Designing a nanobody against a PqqA binding protein

The target is a PqqA binding protein from Alphaproteobacteria: MAGAVVFGEDSVPHLPRGVRLKFDTPRDQWVLLAPERMFVLDEIAHEIIKCCDGEANVAAIVDDLSGRFEAPRDAVAKDVIALLQDFADKGVMDA

The starting nanobody, numbered sequentially along its chain: DVQLQASGGGSVQAGGSLRLSCVASQNLPDDYEMGWYRQVPGSQRERVALIKNSFILYAGSVEGRFTISRDNAKNSIYLQMNNLKPEDSAVYYCRALRNRNYWGQGTQVTVSS

Folding the sequences together gives this model.
């Protein structure tokens, strides 16, 4: 069990080596491709993952997304961190 | 399988209002992303509005005029469309996404000058 990343507002998320976004044209959906694994993304998850460039921290991502989504900042922060933590636990998000 | 039934389209004059409804064949929890998309002939289908948990997202062209809402007791989402413009004319589709896409039938919206 590798040392797990714990996400907070200071974390700087990025996709690990070998993990990438791909549009699955036959199924009309975005996926996160990893070695031997594939994860279907909904549109909101896709928007969050597009922000995970290894440069912006979670606080900045949340500020940007809460300006684009009609939701209180604390709700956006909670949902973003929960998503990032889930993907980190699955080995497809790093910080 | 989830089936989606969209309704509420029609013809209105510019400035008018319509309310679209989309009923799912089964209960969909709040973390199930649902939304409205629209398409005019010859163009790609475009995202209009999404709802998932606390997140609501609108296309810039409809922000302030359209409101998406969800009523889980009725397994439904709605799109309230106010101050309609001719460029809002399109076939509107509802979508639900979890493991795969589920699309409703289109409902035509026509806005005349």
């Amino acid at each position: 069990m590798a040392g797990a990343v714990v996400f907070g507002e200071d974390s700087v998320p990025h996709l690990p080596r070998g993990v990438r976004l791909k549009f699955d044209t036959p199924r009309d959906q975005w996926v996160l491709l990893a070695p031997e694994r594939m994860f279907v993304l909904d549109e909101i998850a896709h928007e969050i993952i597009k922000c995970c460039d290894g440069e912006a921290n979670v606080a900045a991502i949340v500020d940007d997304l809460s300006g684009r989504f009609e939701a209180p900042r604390d709700a956006v922060a909670k949902d973003v961190i929960a998503l990032l933590q889930d993907f980190a636990d699955k080995g497809v998000m790093d910080a | 399988d989830v089936q989606l039934q969209a309704s509420g389209g029609g013809s209105v004059q510019a400035g008018g209002s319509l309310r679209l409804s989309c009923v799912a064949s089964q209960n969909l929890p709040d973390d199930y992303e649902m939304g409205w998309y629209r398409q005019v002939p010859g163009s790609q289908r475009e995202r209009v509005a999404l709802i998932k948990n606390s997140f609501i997202l609108y296309a810039g062209s409809v922000e302030g005029r359209f409101t998406i809402s969800r009523d889980n007791a009725k397994n439904s989402i709605y799109l309230q469309m106010n101050n309609l413009k001719p460029e809002d004319s399109a076939v509107y589709y509802c979508r639900a996404l979890r493991n795969r896409n589920y699309w409703g039938q289109g409902t035509q919206v026509t806005v005349s000058s």

All structures and binding effects here are computed, not measured.

1. The effect of mutating glutamate 33 to arginine, phenylalanine 55 to arginine, tyrosine 58 to aspartate and asparagine 101 to tyrosine on predicted binding is strongly detrimental. The variant has no reliable pose. In the parent, Glu33 hydrogen-bonds to the backbone of target Glu43 and Ile44, and Phe55 rests on a largely hydrophobic patch. Arginine probably suits neither role, but no single mutation can be blamed.

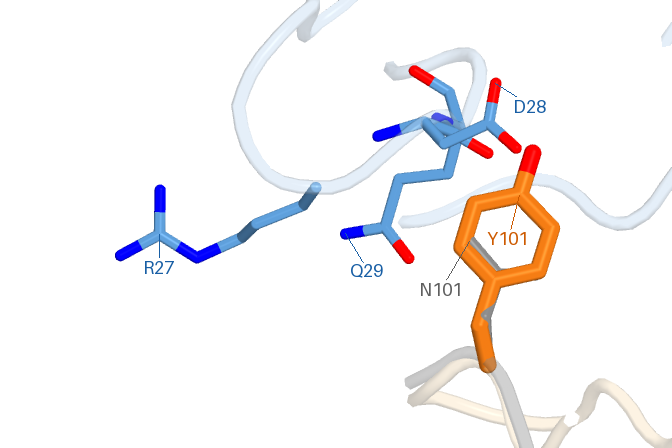
Asparagine 101 to tyrosine, overlaid on the parent's pose near target Arg27, Asp28 and Gln29, with the old side chain gray, the new one orange and target residues blue. These views use one predicted model apiece and draw its polar contacts as dashes; the text goes by what most predictions agree on, which may be fewer bonds.

2. The arginine 100 to lysine change seems to do nothing to predicted binding. This CDR3 arginine only grazes target Gln29, and lysine makes no lasting contact, so there is apparently little to lose. The parent stays.

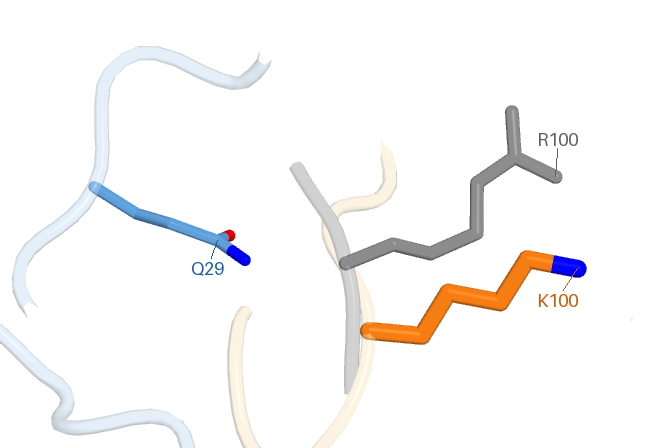
Arginine 100 to lysine, beside target Gln29.

3. Here phenylalanine 55 to isoleucine is examined. Predicted binding is greatly enhanced, and this variant becomes the parent. Isoleucine keeps the CDR2 packing against target Ile44, Phe69, Val76 and Asp79, while giving up Ile48. The binder's Glu33 stops packing on target Ile44, and its Ser54 loses a hydrogen bond to target Asp79. These losses don't explain the gain, though a compact, branched side chain may fit the patch more comfortably than a ring.

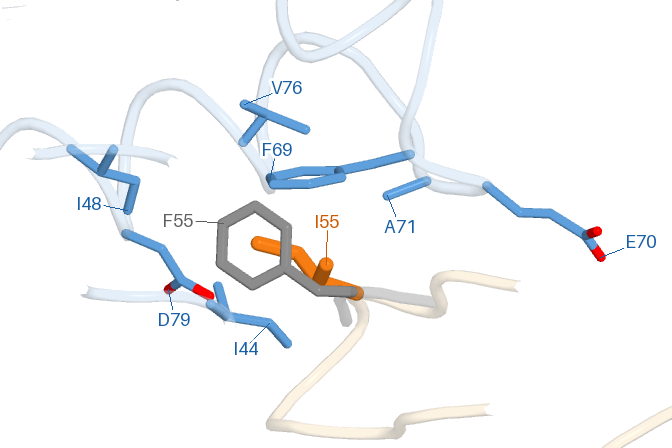
Phenylalanine 55 to isoleucine, among target Ile44, Ile48, Phe69, Val76 and Asp79.

4. The combined effect of isoleucine 56 to leucine, leucine 57 to threonine, leucine 97 to phenylalanine and asparagine 101 to aspartate on modelled binding is severely detrimental. No dependable pose emerges. Threonine may be too small to replace Leu57 against target Phe69, and the binder's new Asp101 would bring a negative charge near target Asp28. Their contributions can't be separated.

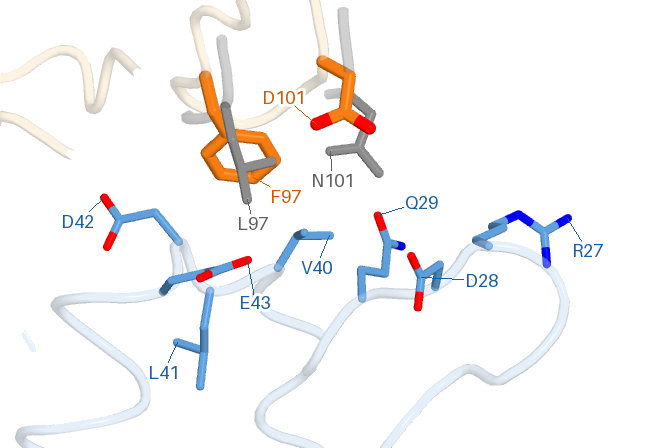
Leucine 97 to phenylalanine and asparagine 101 to aspartate, near target Arg27 to Gln29 and Val40 to Glu43.

5. Changing lysine 52 to aspartate, asparagine 53 to aspartate, isoleucine 55 to asparagine and asparagine 101 to aspartate seems to hurt predicted binding badly. The complex can't be placed with confidence. In the parent, Lys52 forms a salt bridge with target Asp42, and Asn53 hydrogen-bonds to target Asp79. Both pairings would now set acid against acid, while the hydrophobic contact at binder position 55 turns polar. Any of these could be costly.

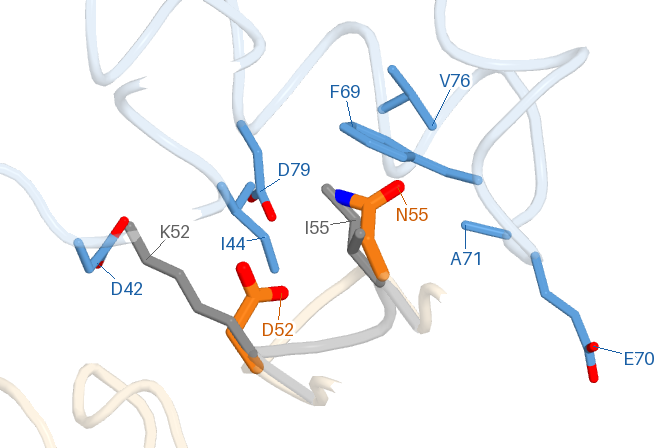
Isoleucine 55 to asparagine and lysine 52 to aspartate, overlaid on the parent's pose near target Asp42, Ile44, Phe69 and Val76.

6. Next is arginine 95 to lysine. Computed binding is diminished. Lysine preserves this CDR3 residue's salt bridge with target Glu43 but not its hydrogen bond to the backbone of target Asp28. The binder's Asn101 also lets go of target Gln29. Arginine's broad guanidinium group can probably span partners that a single amine cannot.

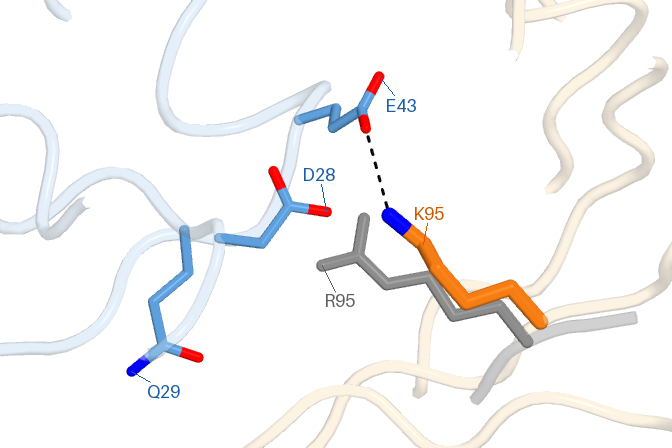
Arginine 95 to lysine, with target Asp28, Gln29 and Glu43.

7. The effect of leucine 97 to phenylalanine on predicted binding is detrimental. Leucine packs against target Asp42, and the ring extends that contact to Val40 and Leu41. However, the binder's Arg95 and Asn101 lose their hydrogen bonds to the target backbone at Asp28 and Arg27, and its Leu50 leaves target Ile44. The extra bulk may push neighboring contacts apart.

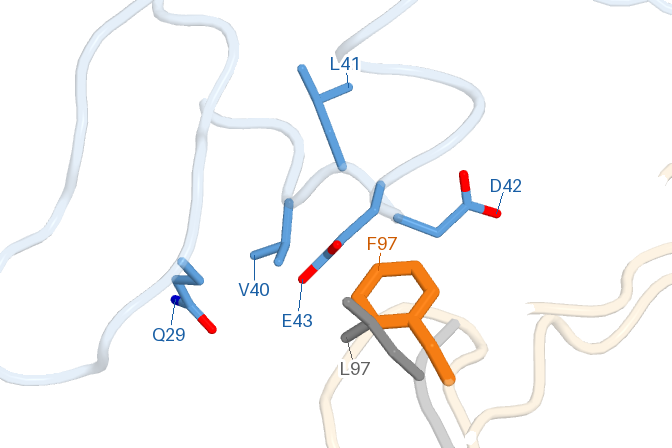
Leucine 97 to phenylalanine, against target Val40, Leu41 and Asp42.

8. The glutamate 33 to histidine change seems to hurt modelled binding sharply, leaving no trustworthy pose. This CDR1 glutamate looks awkward so close to target Asp42, but it hydrogen-bonds to the backbone of target Glu43 and Ile44. Those residues begin a helix, where exposed NH groups welcome a carboxylate. That capping role likely outweighs the charge repulsion.

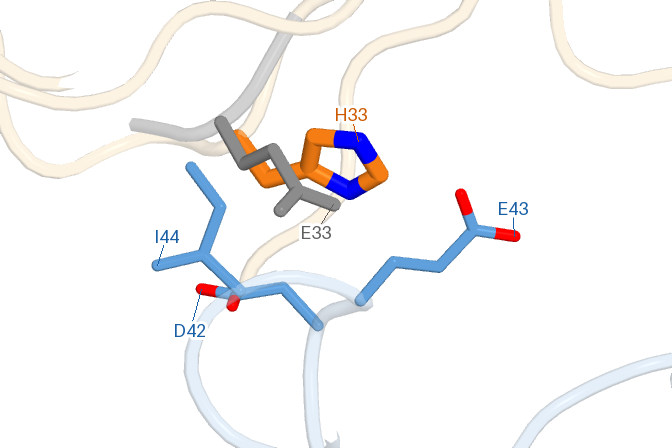
Glutamate 33 to histidine, by target Asp42, Glu43 and Ile44.

9. Here aspartate 30 to glutamate, tyrosine 32 to phenylalanine, serine 54 to aspartate and isoleucine 56 to threonine are examined together. Predicted binding is diminished. Binder positions 30 and 32 make no persistent contact before or after, and 54 stays at the fringe. Thr56 keeps the backbone pairing with target Glu70 but trades packing for another hydrogen bond. That trade, or placing an aspartate near an acidic surface, might account for the decline.

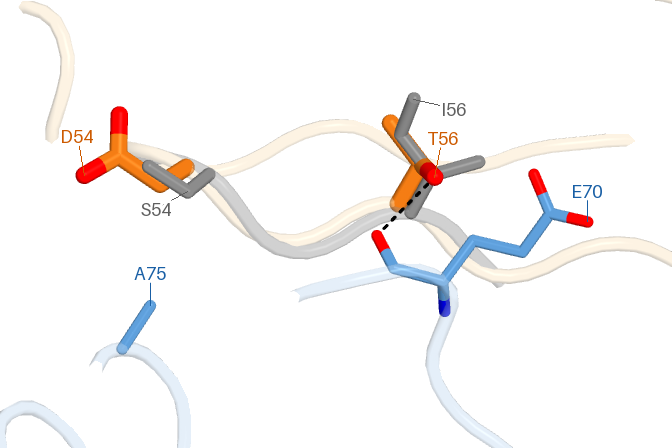
Isoleucine 56 to threonine and serine 54 to aspartate, near target Glu70 and Ala75.

10. The effect of leucine 50 to methionine on computed binding is strongly detrimental. Leucine, in CDR2, lies against target Glu43 and Ile44, whereas methionine touches only Glu43. The binder's Arg47 gains packing on that same glutamate. Such a modest rearrangement doesn't explain so large a drop.

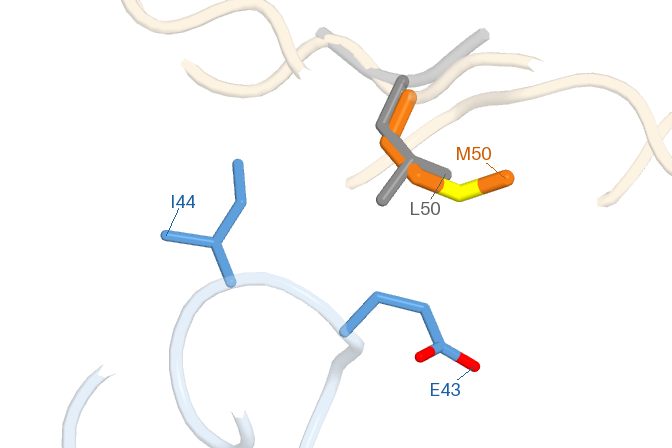
Leucine 50 to methionine, with target Glu43 and Ile44.

11. The serine 54 to threonine change seems to leave predicted binding about where it was, and it is not kept. Both small side chains merely brush target Glu70, Ala71 and Ala75. The binder's Leu50 loses its contact with target Ile44, at no evident cost.

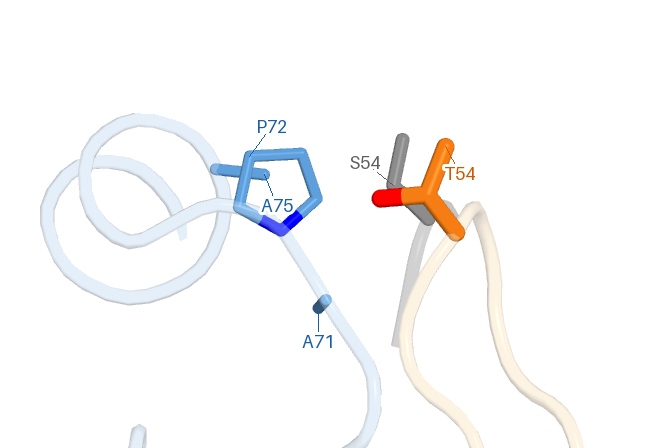
Serine 54 to threonine, near target Ala71, Pro72 and Ala75.

12. Now comes lysine 52 to histidine. Modelled binding is greatly diminished, and the pose becomes uncertain. The lysine lays its chain along target Asp42 and Ile44 and forms a salt bridge with Asp42. Histidine is shorter and mostly uncharged, so it probably cannot replace that pairing.

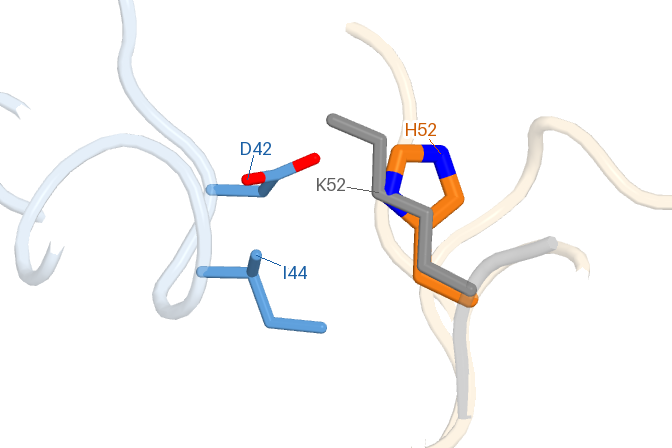
Lysine 52 to histidine, with target Asp42 and Ile44.

13. The effect of serine 54 to arginine on predicted binding is favorable, making this variant the new parent. Where serine hardly meets the target, arginine packs against target Ala75 and reaches a salt bridge with Asp74. Length and positive charge appear to supply what threonine could not at this edge of CDR2.

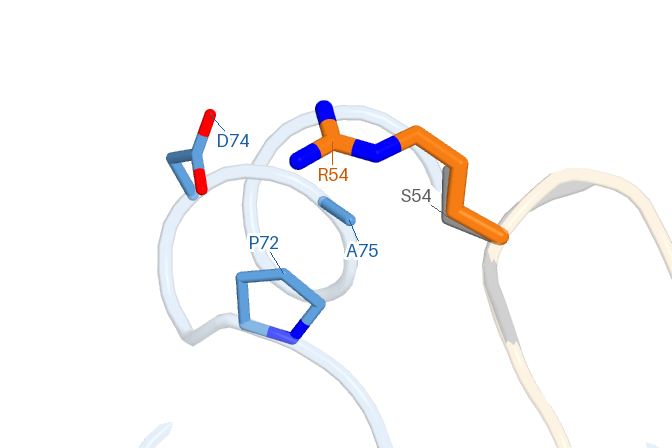
Serine 54 to arginine, beside target Pro72, Asp74 and Ala75.

14. Changing lysine 52 to alanine, arginine 54 to aspartate, isoleucine 56 to threonine and asparagine 101 to glycine seems to hurt computed binding severely. No convincing pose remains. The mutations remove the side chains that form salt bridges with target Asp42 and Asp74, along with the amide that hydrogen-bonds to target Arg27 and Gln29. The losses probably compound, though their shares are unknown.

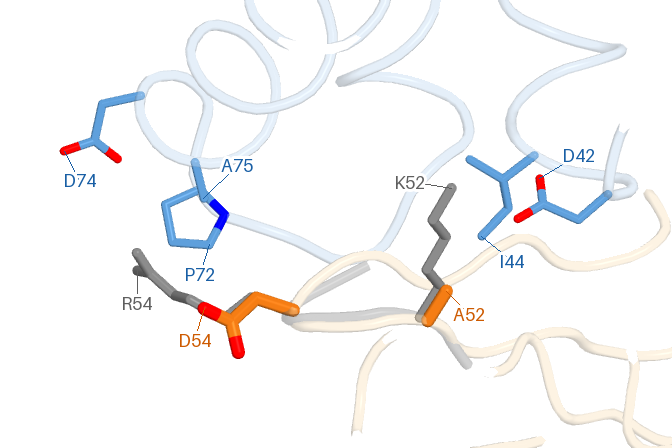
Arginine 54 to aspartate and lysine 52 to alanine, near target Asp42, Ile44, Asp74 and Ala75.

15. Here leucine 50 to phenylalanine is examined. Predicted binding is much diminished. The ring still packs against target Glu43 and Ile44, and the binder's framework gains a hydrogen bond from Tyr37 to target Glu43 and a salt bridge from Arg45 to target Asp28. But the binder's Glu33 now sits close to the like-charged target Glu43, its Lys52 stops packing on target Asp42, and its Asn53 releases target Asp79. In this parent, the ring may shift the binder unfavorably.

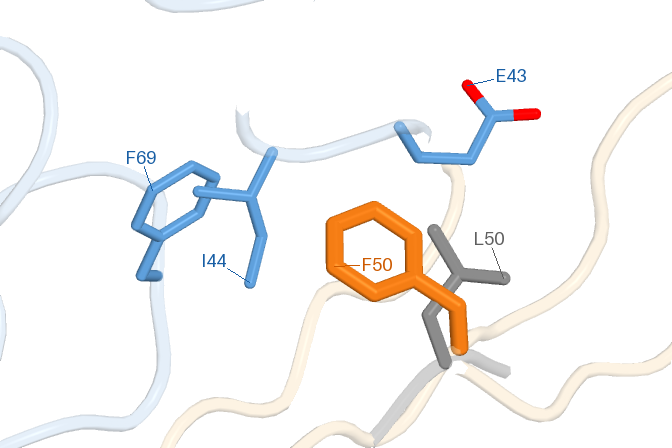
Leucine 50 to phenylalanine, with target Glu43, Ile44 and Phe69.

16. The effect of leucine 97 to tyrosine on modelled binding is strongly detrimental. Tyrosine touches target Val40 as well as Asp42, and the binder's Tyr37 gains a hydrogen bond to target Glu43. Meanwhile, the binder's Arg95 loses its links to target Asp28 and Glu43, and its Asn101 leaves the backbone of target Arg27. As with phenylalanine here, a ring seems to disturb the rest of CDR3.

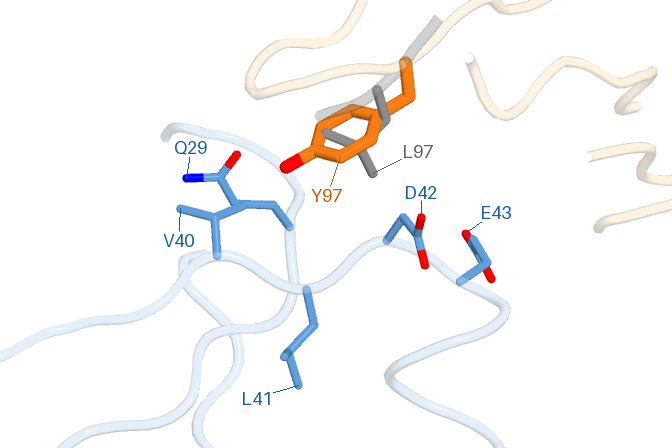
Leucine 97 to tyrosine, near target Val40, Asp42 and Glu43.

17. Changing leucine 50 to phenylalanine, asparagine 53 to arginine, leucine 97 to isoleucine and asparagine 101 to glutamine seems to help predicted binding, and all four mutations are kept. The binder's Arg53 replaces a hydrogen bond to target Asp79 with a salt bridge. Its Ile97 stays against target Asp42, and its Gln101 keeps the hydrogen bonds to target Arg27 and Gln29 while adding packing on Gln29. The framework contacts from Tyr37 and Arg45 appear again. On the other hand, Phe50 packs only on target Glu43, Lys52 loses its packing, and Arg95 loses its bond to target Asp28. Since Phe50 alone is harmful, its companions presumably compensate for it or accommodate it, but none can be credited individually.

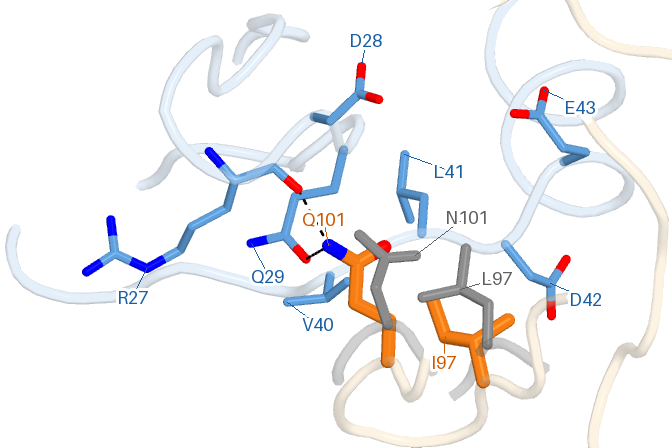
Asparagine 101 to glutamine and leucine 97 to isoleucine, near target Arg27, Gln29 and Asp42.

The best design overall is variant 17: DVQLQASGGGSVQAGGSLRLSCVASQNLPDDYEMGWYRQVPGSQRERVAFIKRRIILYAGSVEGRFTISRDNAKNSIYLQMNNLKPEDSAVYYCRAIRNRQYWGQGTQVTVSS

It carries Phe50, Arg53, Arg54, Ile55, Ile97 and Gln101. Its interface is modelled with confidence, and it is predicted to bind far better than the starting nanobody.

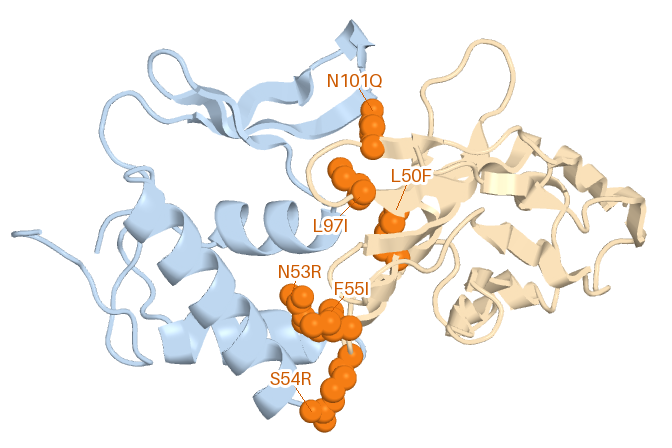
The final complex, with the target pale blue, the binder pale orange and side chains that differ from the start as orange spheres.

The predictions favor a binder that meets this acidic surface with long, positive side chains. Binder Lys52 pairs with target Asp42, Arg53 with Asp79, and Arg54 with Asp74. From the framework, Arg45 reaches target Asp28, and Arg47 reaches Glu43 and Glu47. The exception is the binder's Glu33, whose carboxylate appears valuable for capping the target helix at Glu43 and Ile44.

Alongside these charges, the models prefer moderately sized aliphatic residues. Binder Ile55 fits the patch around target Ile44, Phe69 and Val76, while Ile56 pairs its backbone with target Glu70 and Leu57 lies against Phe69. In CDR3, leucine or isoleucine suits position 97, an amide at 101 links to target Arg27 and Gln29, and arginine does better than lysine at 95.

The predictions argue against histidine at binder positions 33 and 52, aromatic rings at 97, and methionine or an unaccompanied phenylalanine at 50. New aspartates in CDR2 also look unpromising, although they are only tested alongside other mutations.